Antibody Fv variants against an ABM domain-containing protein

The target is a bacterial ABM domain-containing protein.

Target sequence: MSVLTIIARLKAKPGHEADLERELSALLAPTRAEKGCIQYDMHRSHQDPGLFYFYENWESRELWNDHMKTPHITGFGAKQGDLAESWELFEGEKVG

Starting Fv, numbered sequentially along each chain: VH: EVTLKESGPALVKPTQTLTLTCTFSGFSESLSEMSAGWIRQPPGKALEWLANIGYRDRKYYNPSLKNRLTISKDTSKNQVVLTMTNMDPVDTATYYCARVQFQFFLVWGQGTMVTVSS VL: DIQMTQSPSSLSASVGDRVTITCLASEDISVGLAWYQQKPGKAPKLLIYAVAPLQSGVPSRFSGSGSGTDYTLTISSLQPEDFATYYCQQARKLPLTFGGGTKVEIK

Computed backbone of the complex, before any changes:
């Protein structure tokens, strides 16, 4: 069983930087309480205050799939198109 | 579990305005917090996105139809409404509403067939 | 606008066959790709979002892959209930656009 690493990148639409940060920050506590969440850390870029990265580690892909179905993630998903101009995922495993 | 149902006229004459209503039911979330969209499909043809309405009533329209479309939410009735002006026989299609998350269409209504003819 | 080119437009296959459907985007769409199944007379049903994750209740014989502009839906062992039309959809940029569809017929 290898740990699943997710790096999520979200870029706010111009003028929505604070709103996006607030909505993303609201995901931290409920996600950290989920089964299988090892690490769930949100980062703001120094060069672009509207650019955020999540560094995540999950016990399995199945548990990360369950995370994507939670009310807090689906609730954000309903707002994502209004707040962010892009989102991207890296999916991998730790090798060092 | 959220379900969606489209309602509106089955027959519209050319130049008339079409109004379609999508009613949400079976939910614990507020419609004001949901994103919804409309997609149409002419008989035997591919799907075409029409409009989305998002968080805090942000509205997005297919630019090829932008001057003809209006989308709105009526939270008191749990409804999303699409209005399309100046209907033409080429607009004959099944019209679907859908719940939107991450700009994907997660849950679709059954669709309502709208025929535009004299 | 991002154009989505789907191939083949139709195919015939037998139960148990491995089926592959391709979707080509006119520019990089990253993870902004979904696949839908539509049976005759029915609404589309979301199968796969963000390239690979399966929607709840979708059988594991469905899988998605791809990156950049080239994306693939695979049915590892075709079942009688998989007779349908399949659509890809990009969600990277507005307007949201769909592929032309791939009709899968049971031989």
């Amino acid at each position: 069983m290898s740990v699943l690493t997710i790096i999520a990148r979200l870029k706010a639409k111009p003028g929505h930087e604070a709103d996006l940060e607030r909505e993303l920050s609201a995901l931290l506590a409920p996600t950290r309480a989920e089964k299988g969440c090892i690490q769930y850390d949100m980062h703001r870029s120094h060069q672009d205050p509207g650019l955020f990265y999540f560094y995540e580690n999950w016990e399995s892909r199945e548990l990360w799939n369950d995370h994507m179905k939670t009310p807090h993630i689906t609730g954000f998903g309903a707002k994502q198109g209004d707040l962010a101009e892009s989102w991207e995922l890296f999916e991998g495993e730790k090798v060092g | 579990e959220v379900t969606l149902k489209e309602s509106g006229p089955a027959l519209v004459k050319p130049t008339q305005t079409l109004t379609l209503t999508c009613t949400f039911s079976g939910f614990s979330e507020s419609l004001s917090e949901m994103s919804a969209g409309w997609i149409r499909q002419p008989p035997g043809k591919a799907l075409e996105w029409l409009a989305n309405i998002g968080y805090r009533d942000r509205k997005y329209y297919n630019p090829s139809l932008k001057n003809r479309l209006t989308i709105s939410k009526d939270t008191s009735k749990n409804q999303v409404v699409l209005t399309m002006t100046n209907m033409d026989p080429v607009d004959t299609a099944t019209y679907y509403c859908a719940r939107v998350q991450f700009q994907f269409f997660l849950v679709w209504g059954q669709g309502t067939m709208v025929t535009v003819s004299s | 606008d991002i154009q989505m080119t789907q191939s083949p437009s139709s195919l015939s296959a037998s139960v148990g066959d491995r089926v592959t459907i391709t979707c080509l985007a006119s520019e990089d769409i990253s993870v902004g790709l979904a696949w839908y199944q539509q049976k005759p007379g029915k609404a589309p049903k979301l199968l796969i979002y963000a390239v690979a994750p399966l929607q709840s209740g979708v059988p594991s014989r469905f899988s998605g892959s791809g990156s950049g502009t080239d994306y693939t839906l695979t049915i590892s062992s075709l079942q009688p209930e998989d007779f349908a039309t399949y659509y890809c959809q990009q969600a990277r940029k507005l307007p949201l656009t769909f592929g032309g569809g791939t009709k899968v017929e049971i031989k």

The structures and binding outcomes described here are computed predictions, not measurements.

1. Q: What happens to predicted binding with histidine in place of light Gly32? A: It likely goes up. Glycine at this CDR-L1 position makes no steady contact with the target. Histidine rests against target Trp87 and hydrogen-bonds to it, including to its backbone. A ring with polar nitrogens can pack and bond at once, which probably explains the gain. The replacement is carried forward.

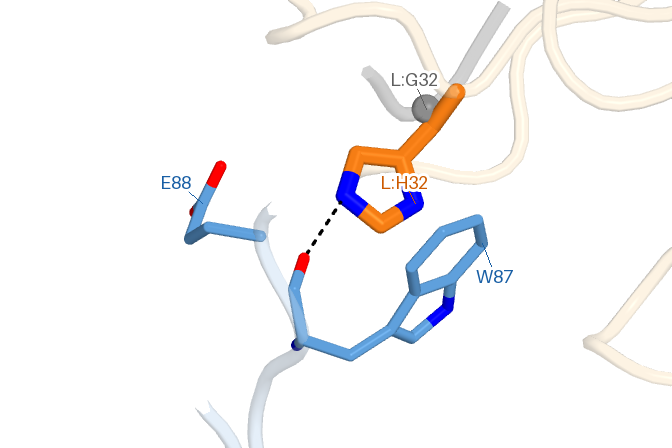
Histidine (orange) in place of light Gly32 (gray), with target Trp87 and Glu88 in blue. Each close-up shows one of several predicted models, with close polar atoms joined by dashes; some don't hold up in repeat predictions, and the text doesn't count them.

2. Q: Is tryptophan in place of heavy Tyr55 predicted to give weaker or stronger binding than the best design so far? A: Probably neither; roughly equal. In CDR-H2, tyrosine lies against target Lys79 and Asp82, and its backbone hydrogen-bonds to that aspartate. Tryptophan keeps these contacts and also reaches target Leu83. Either large aromatic ring seems to cover this helical surface adequately. Tyrosine stays.

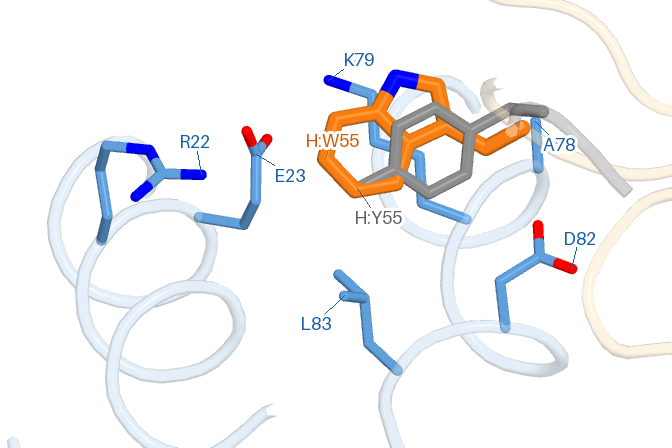
Tryptophan in place of heavy Tyr55, with target Lys79, Asp82 and Leu83.

3. Q: If a variant with glycine in place of heavy Gln103 were built, would it be expected to beat the best design so far at binding? A: Probably not; they would be even. The CDR-H3 glutamine sits against target Gly81, whereas glycine only grazes target Gln80. Since the whole side chain can go without evident cost, its contact seems to contribute little. Glutamine is kept.

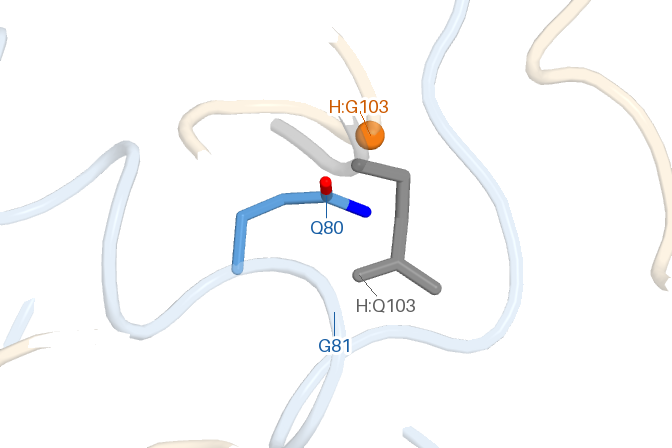
Glycine in place of heavy Gln103, with target Gln80 and Gly81.

4. Q: Does histidine in place of heavy Tyr60 make a better binder? A: No, it is predicted to make a worse one. This CDR-H2 tyrosine hydrogen-bonds to target Asp82, while histidine bonds to target Lys13 instead. The two bonds are apparently not equivalent, perhaps because the longer tyrosine places its hydroxyl well for the carboxylate. Tyrosine remains.

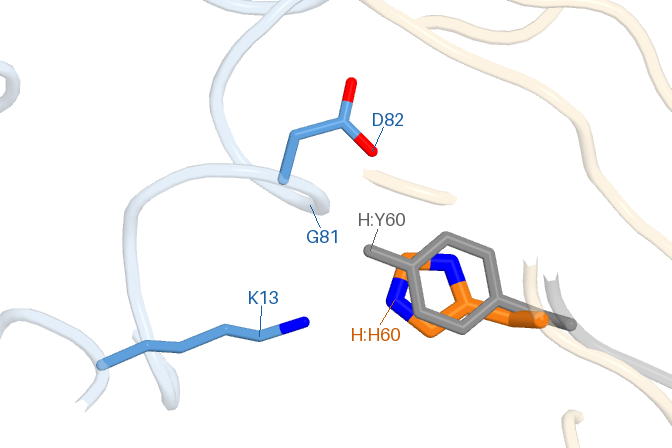
Histidine in place of heavy Tyr60, with target Lys13, Gly81 and Asp82.

5. Q: What happens to predicted binding with lysine in place of heavy Tyr55? A: It likely drops sharply. The variant cannot be placed reliably on the target, so its contacts are unknown. Lysine lacks the ring that covers target Lys79 and Asp82, and losing that broad surface is a plausible cause. The replacement is dropped.

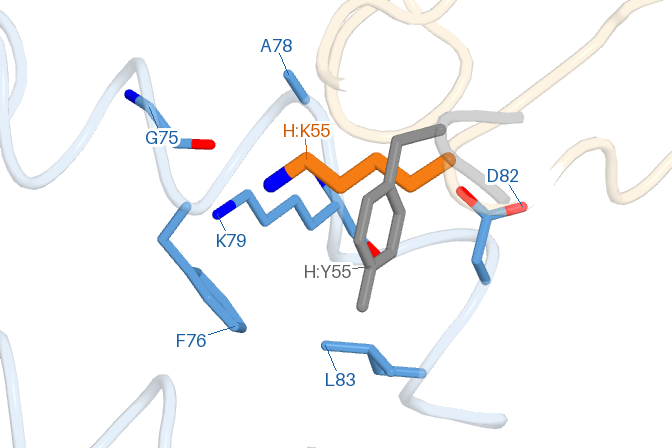
Lysine in place of heavy Tyr55, laid onto the earlier design's pose, with target Lys79, Asp82 and Leu83.

6. Q: Is leucine in place of heavy Tyr55 expected to give weaker or stronger binding than the best design so far? A: Much weaker, most likely. Again the prediction yields no dependable bound arrangement to inspect. Leucine is hydrophobic but branched rather than flat, which suggests that hydrophobicity alone cannot reproduce the ring's fit against target Lys79 and Asp82. Tyrosine is retained.

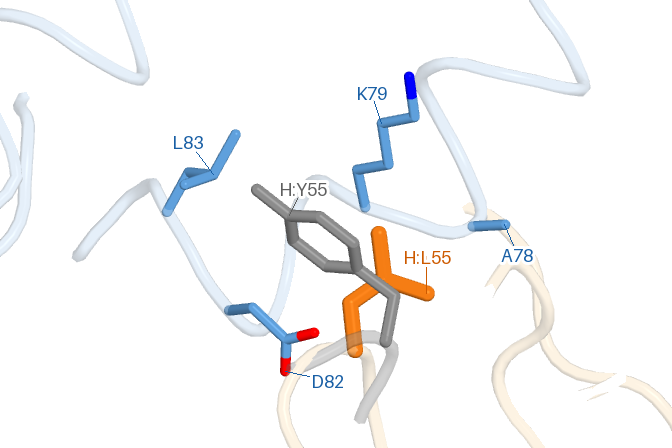
Leucine in place of heavy Tyr55, with target Ala78, Lys79, Asp82 and Leu83.

7. Q: If a variant with valine in place of light Pro53 were built, would it be expected to beat the best design so far at binding? A: Most likely yes, by a wide margin. The CDR-L2 proline merely brushes target Asn65, while valine packs against target Trp64. Elsewhere, light Val31 gains contact with target Trp87, and heavy Arg58 loses its packing against target Asp82. Valine's methyl groups suit an aromatic neighbor, and removing proline's rigid ring may also help the loop settle. Valine is carried forward alongside light His32.

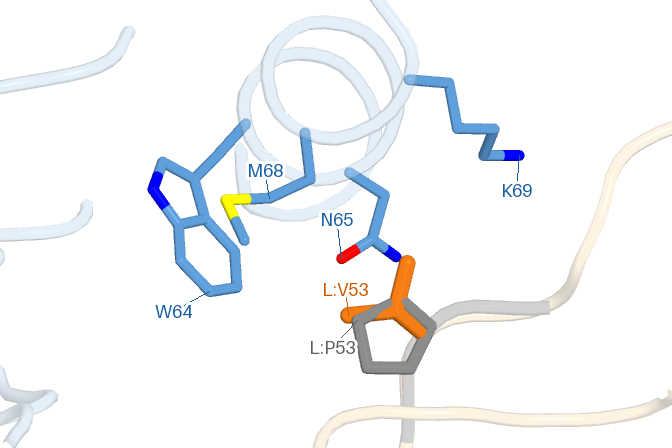
Valine in place of light Pro53, with target Trp64, Asn65, Met68 and Lys69.

8. Q: Does threonine in place of light Ala52 make a better binder? A: No, the prediction is essentially unchanged. Alanine, also in CDR-L2, has no consistent target contact, and threonine only skims target Arg61, Trp64 and Asn65. Such glancing contact seems too slight to matter. Alanine stays.

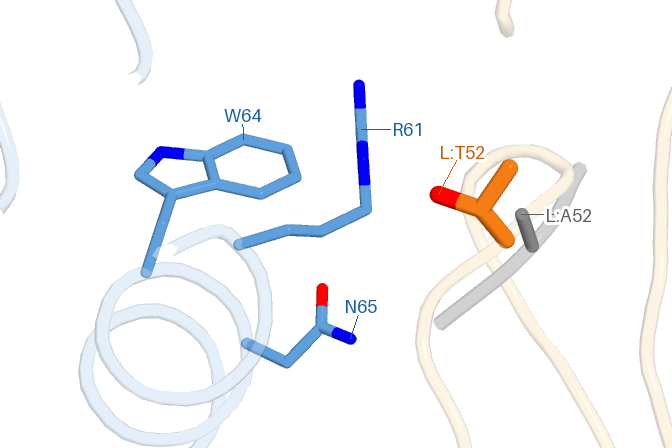
Threonine in place of light Ala52, with target Arg61, Trp64 and Asn65.

9. Q: What happens to predicted binding with alanine in place of heavy Tyr55? A: It likely goes down. In the best design so far, tyrosine covers target Lys79, Asp82 and Leu83. Alanine still meets Lys79 and keeps the backbone bond to Asp82, and it adds packing and a backbone-to-backbone hydrogen bond with target Ala78. Heavy Arg56 and Arg58 gain contacts with target Asp82, while heavy Ser35 loses its bond to the backbone of target Ala78. The loop may be closing in around the small side chain, making up for only part of the missing ring. Tyrosine is kept.

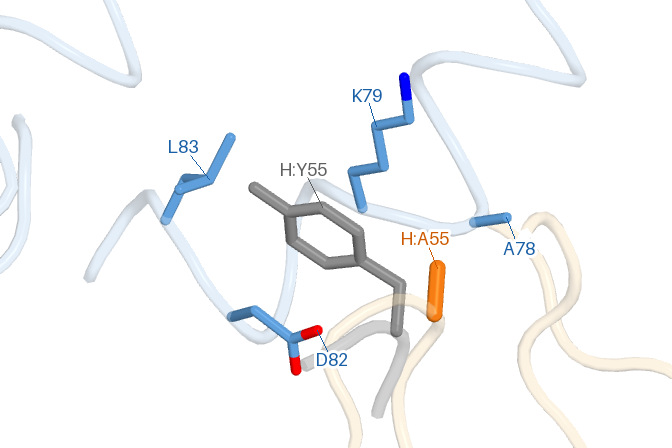
Alanine in place of heavy Tyr55, with target Ala78, Lys79, Asp82 and Leu83.

10. Q: Is histidine in place of light Arg92 predicted to give weaker or stronger binding than the best design so far? A: Probably about the same. The CDR-L3 arginine forms a salt bridge with target Glu88, which histidine hardly reaches. Salt bridges often add little because water satisfies the separated charges well, and that may apply here. Arginine remains.

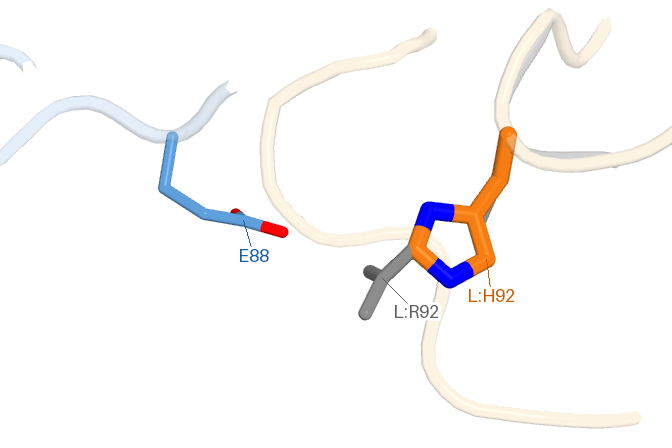
Histidine in place of light Arg92, with target Glu88.

11. Q: If a variant with threonine in place of heavy Arg58 were built, would it be expected to bind more tightly than the best design so far? A: Probably not; the two would be level. This CDR-H2 arginine holds a positive charge near the likewise positive target Lys13. Threonine removes that pairing and makes only faint contact with target Asp82, to which heavy Arg56 gains a backbone hydrogen bond. Any repulsion relieved appears minor. Arginine stays.

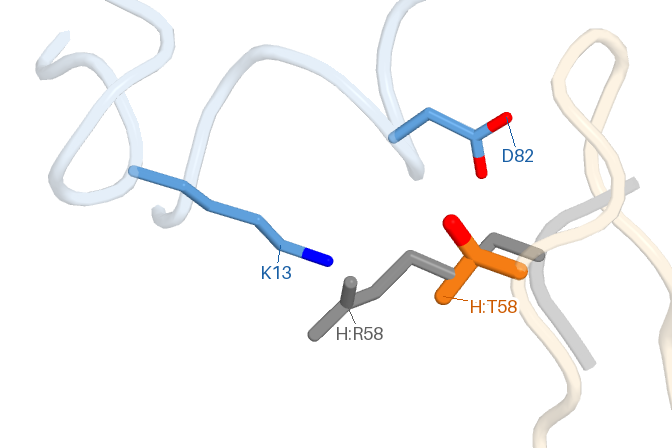
Threonine in place of heavy Arg58, with target Lys13 and Asp82.

12. Q: Does asparagine in place of heavy Tyr55 make a better binder? A: No, it is predicted to make a far worse one. The backbone bond to target Asp82 survives, but the packing against target Lys79, Asp82 and Leu83 disappears. Heavy Glu33 also loses its salt bridge with target Lys79, although heavy Arg58 comes to rest against target Asp82. The short polar amide seems to offer neither the ring's coverage nor alanine's compensating fit. It is not adopted.

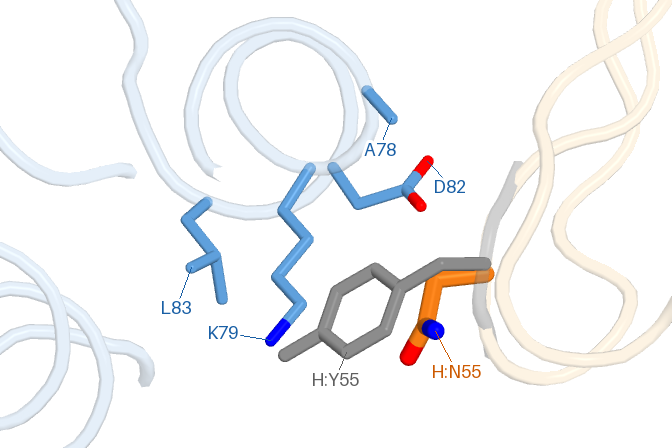
Asparagine in place of heavy Tyr55, with target Ala78, Lys79, Asp82 and Leu83.

13. Q: What happens to predicted binding with tyrosine in place of heavy Arg56? A: It likely stays put. The CDR-H2 arginine forms a salt bridge with target Asp19 but sits near the like charge of target Arg22. Tyrosine instead hydrogen-bonds to target Glu23, lies against target Lys79, Asp82 and Leu83, and makes a backbone bond to that aspartate. Heavy Tyr55 trades packing against target Asp82 for target Ala78, and heavy Arg58 takes up contact with the aspartate. Meanwhile, heavy Glu33 loses its salt bridge with target Lys79, and heavy Ser35 its bond to target Ala78. Gains and losses appear to cancel in this round, and arginine is kept.

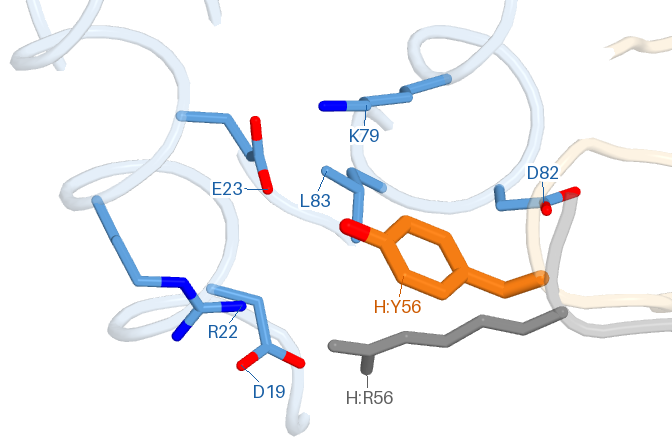
Tyrosine in place of heavy Arg56, with target Asp19, Arg22, Glu23, Lys79, Asp82 and Leu83.

14. Q: Is valine in place of heavy Gln101 expected to give weaker or stronger binding than the best design so far? A: Stronger, most likely. Both residues pack from CDR-H3 against target Thr74 and Gly77, so the local contacts alone do not explain the difference. Compact, nonpolar valine may be easier to bury there than a flexible amide. Light Tyr49, in the framework, also gains packing against target Met68. Valine is carried forward.

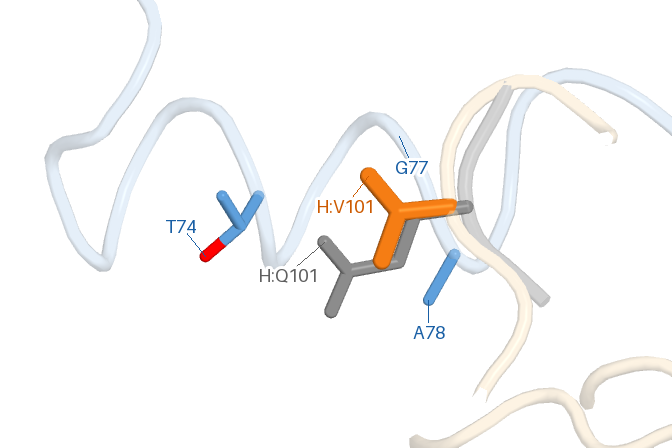
Valine in place of heavy Gln101, with target Thr74, Gly77 and Ala78.

15. Q: If a variant with glutamate in place of light Leu54 were built, would it be expected to beat the best design so far at binding? A: Probably not; they would be about even. This CDR-L2 position hydrogen-bonds to target Lys69 through its backbone, which glutamate also does. Light Tyr49 loses its packing against target Met68 without evident cost, suggesting that this contact is not the main source of the previous round's gain. Leucine stays.

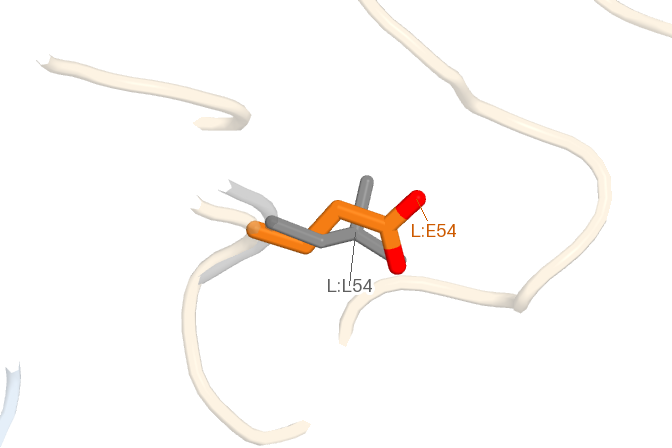
Glutamate in place of light Leu54, with no target residue near enough to be drawn.

The best design overall comes from round 14 and is predicted to bind far better than the start. It has histidine in place of light Gly32, valine in place of light Pro53 and valine in place of heavy Gln101.

Final Fv: VH: EVTLKESGPALVKPTQTLTLTCTFSGFSESLSEMSAGWIRQPPGKALEWLANIGYRDRKYYNPSLKNRLTISKDTSKNQVVLTMTNMDPVDTATYYCARVVFQFFLVWGQGTMVTVSS VL: DIQMTQSPSSLSASVGDRVTITCLASEDISVHLAWYQQKPGKAPKLLIYAVAVLQSGVPSRFSGSGSGTDYTLTISSLQPEDFATYYCQQARKLPLTFGGGTKVEIK

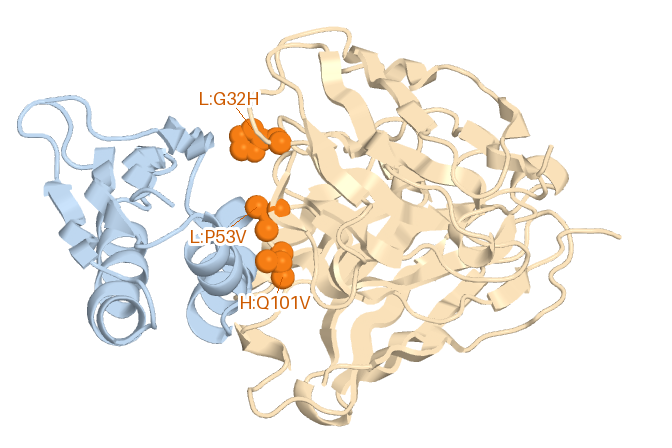
The final complex, with the target pale blue, the binder pale orange and the side chains that differ from the start as orange spheres.

Against this target, the predictions favor engaging two tryptophans: a hydrogen-bonding ring at light 32 for target Trp87, and a small branched hydrophobe at light 53 for target Trp64. Along the target helix from Ile73 to Leu83, they favor a compact nonpolar residue at heavy 101, a large aromatic at heavy 55, and tyrosine at heavy 60 to bond with target Asp82. Heavy Phe102 also looks central, meeting target Ile73, Phe76, Gly77, Gln80 and Trp87, although no round tests it. The replacements tried at heavy 56, 58 and 103 and at light 52, 54 and 92 make little computed difference. The predictions disfavor histidine at heavy 60 and every nonaromatic residue tried at heavy 55, especially lysine, leucine and asparagine.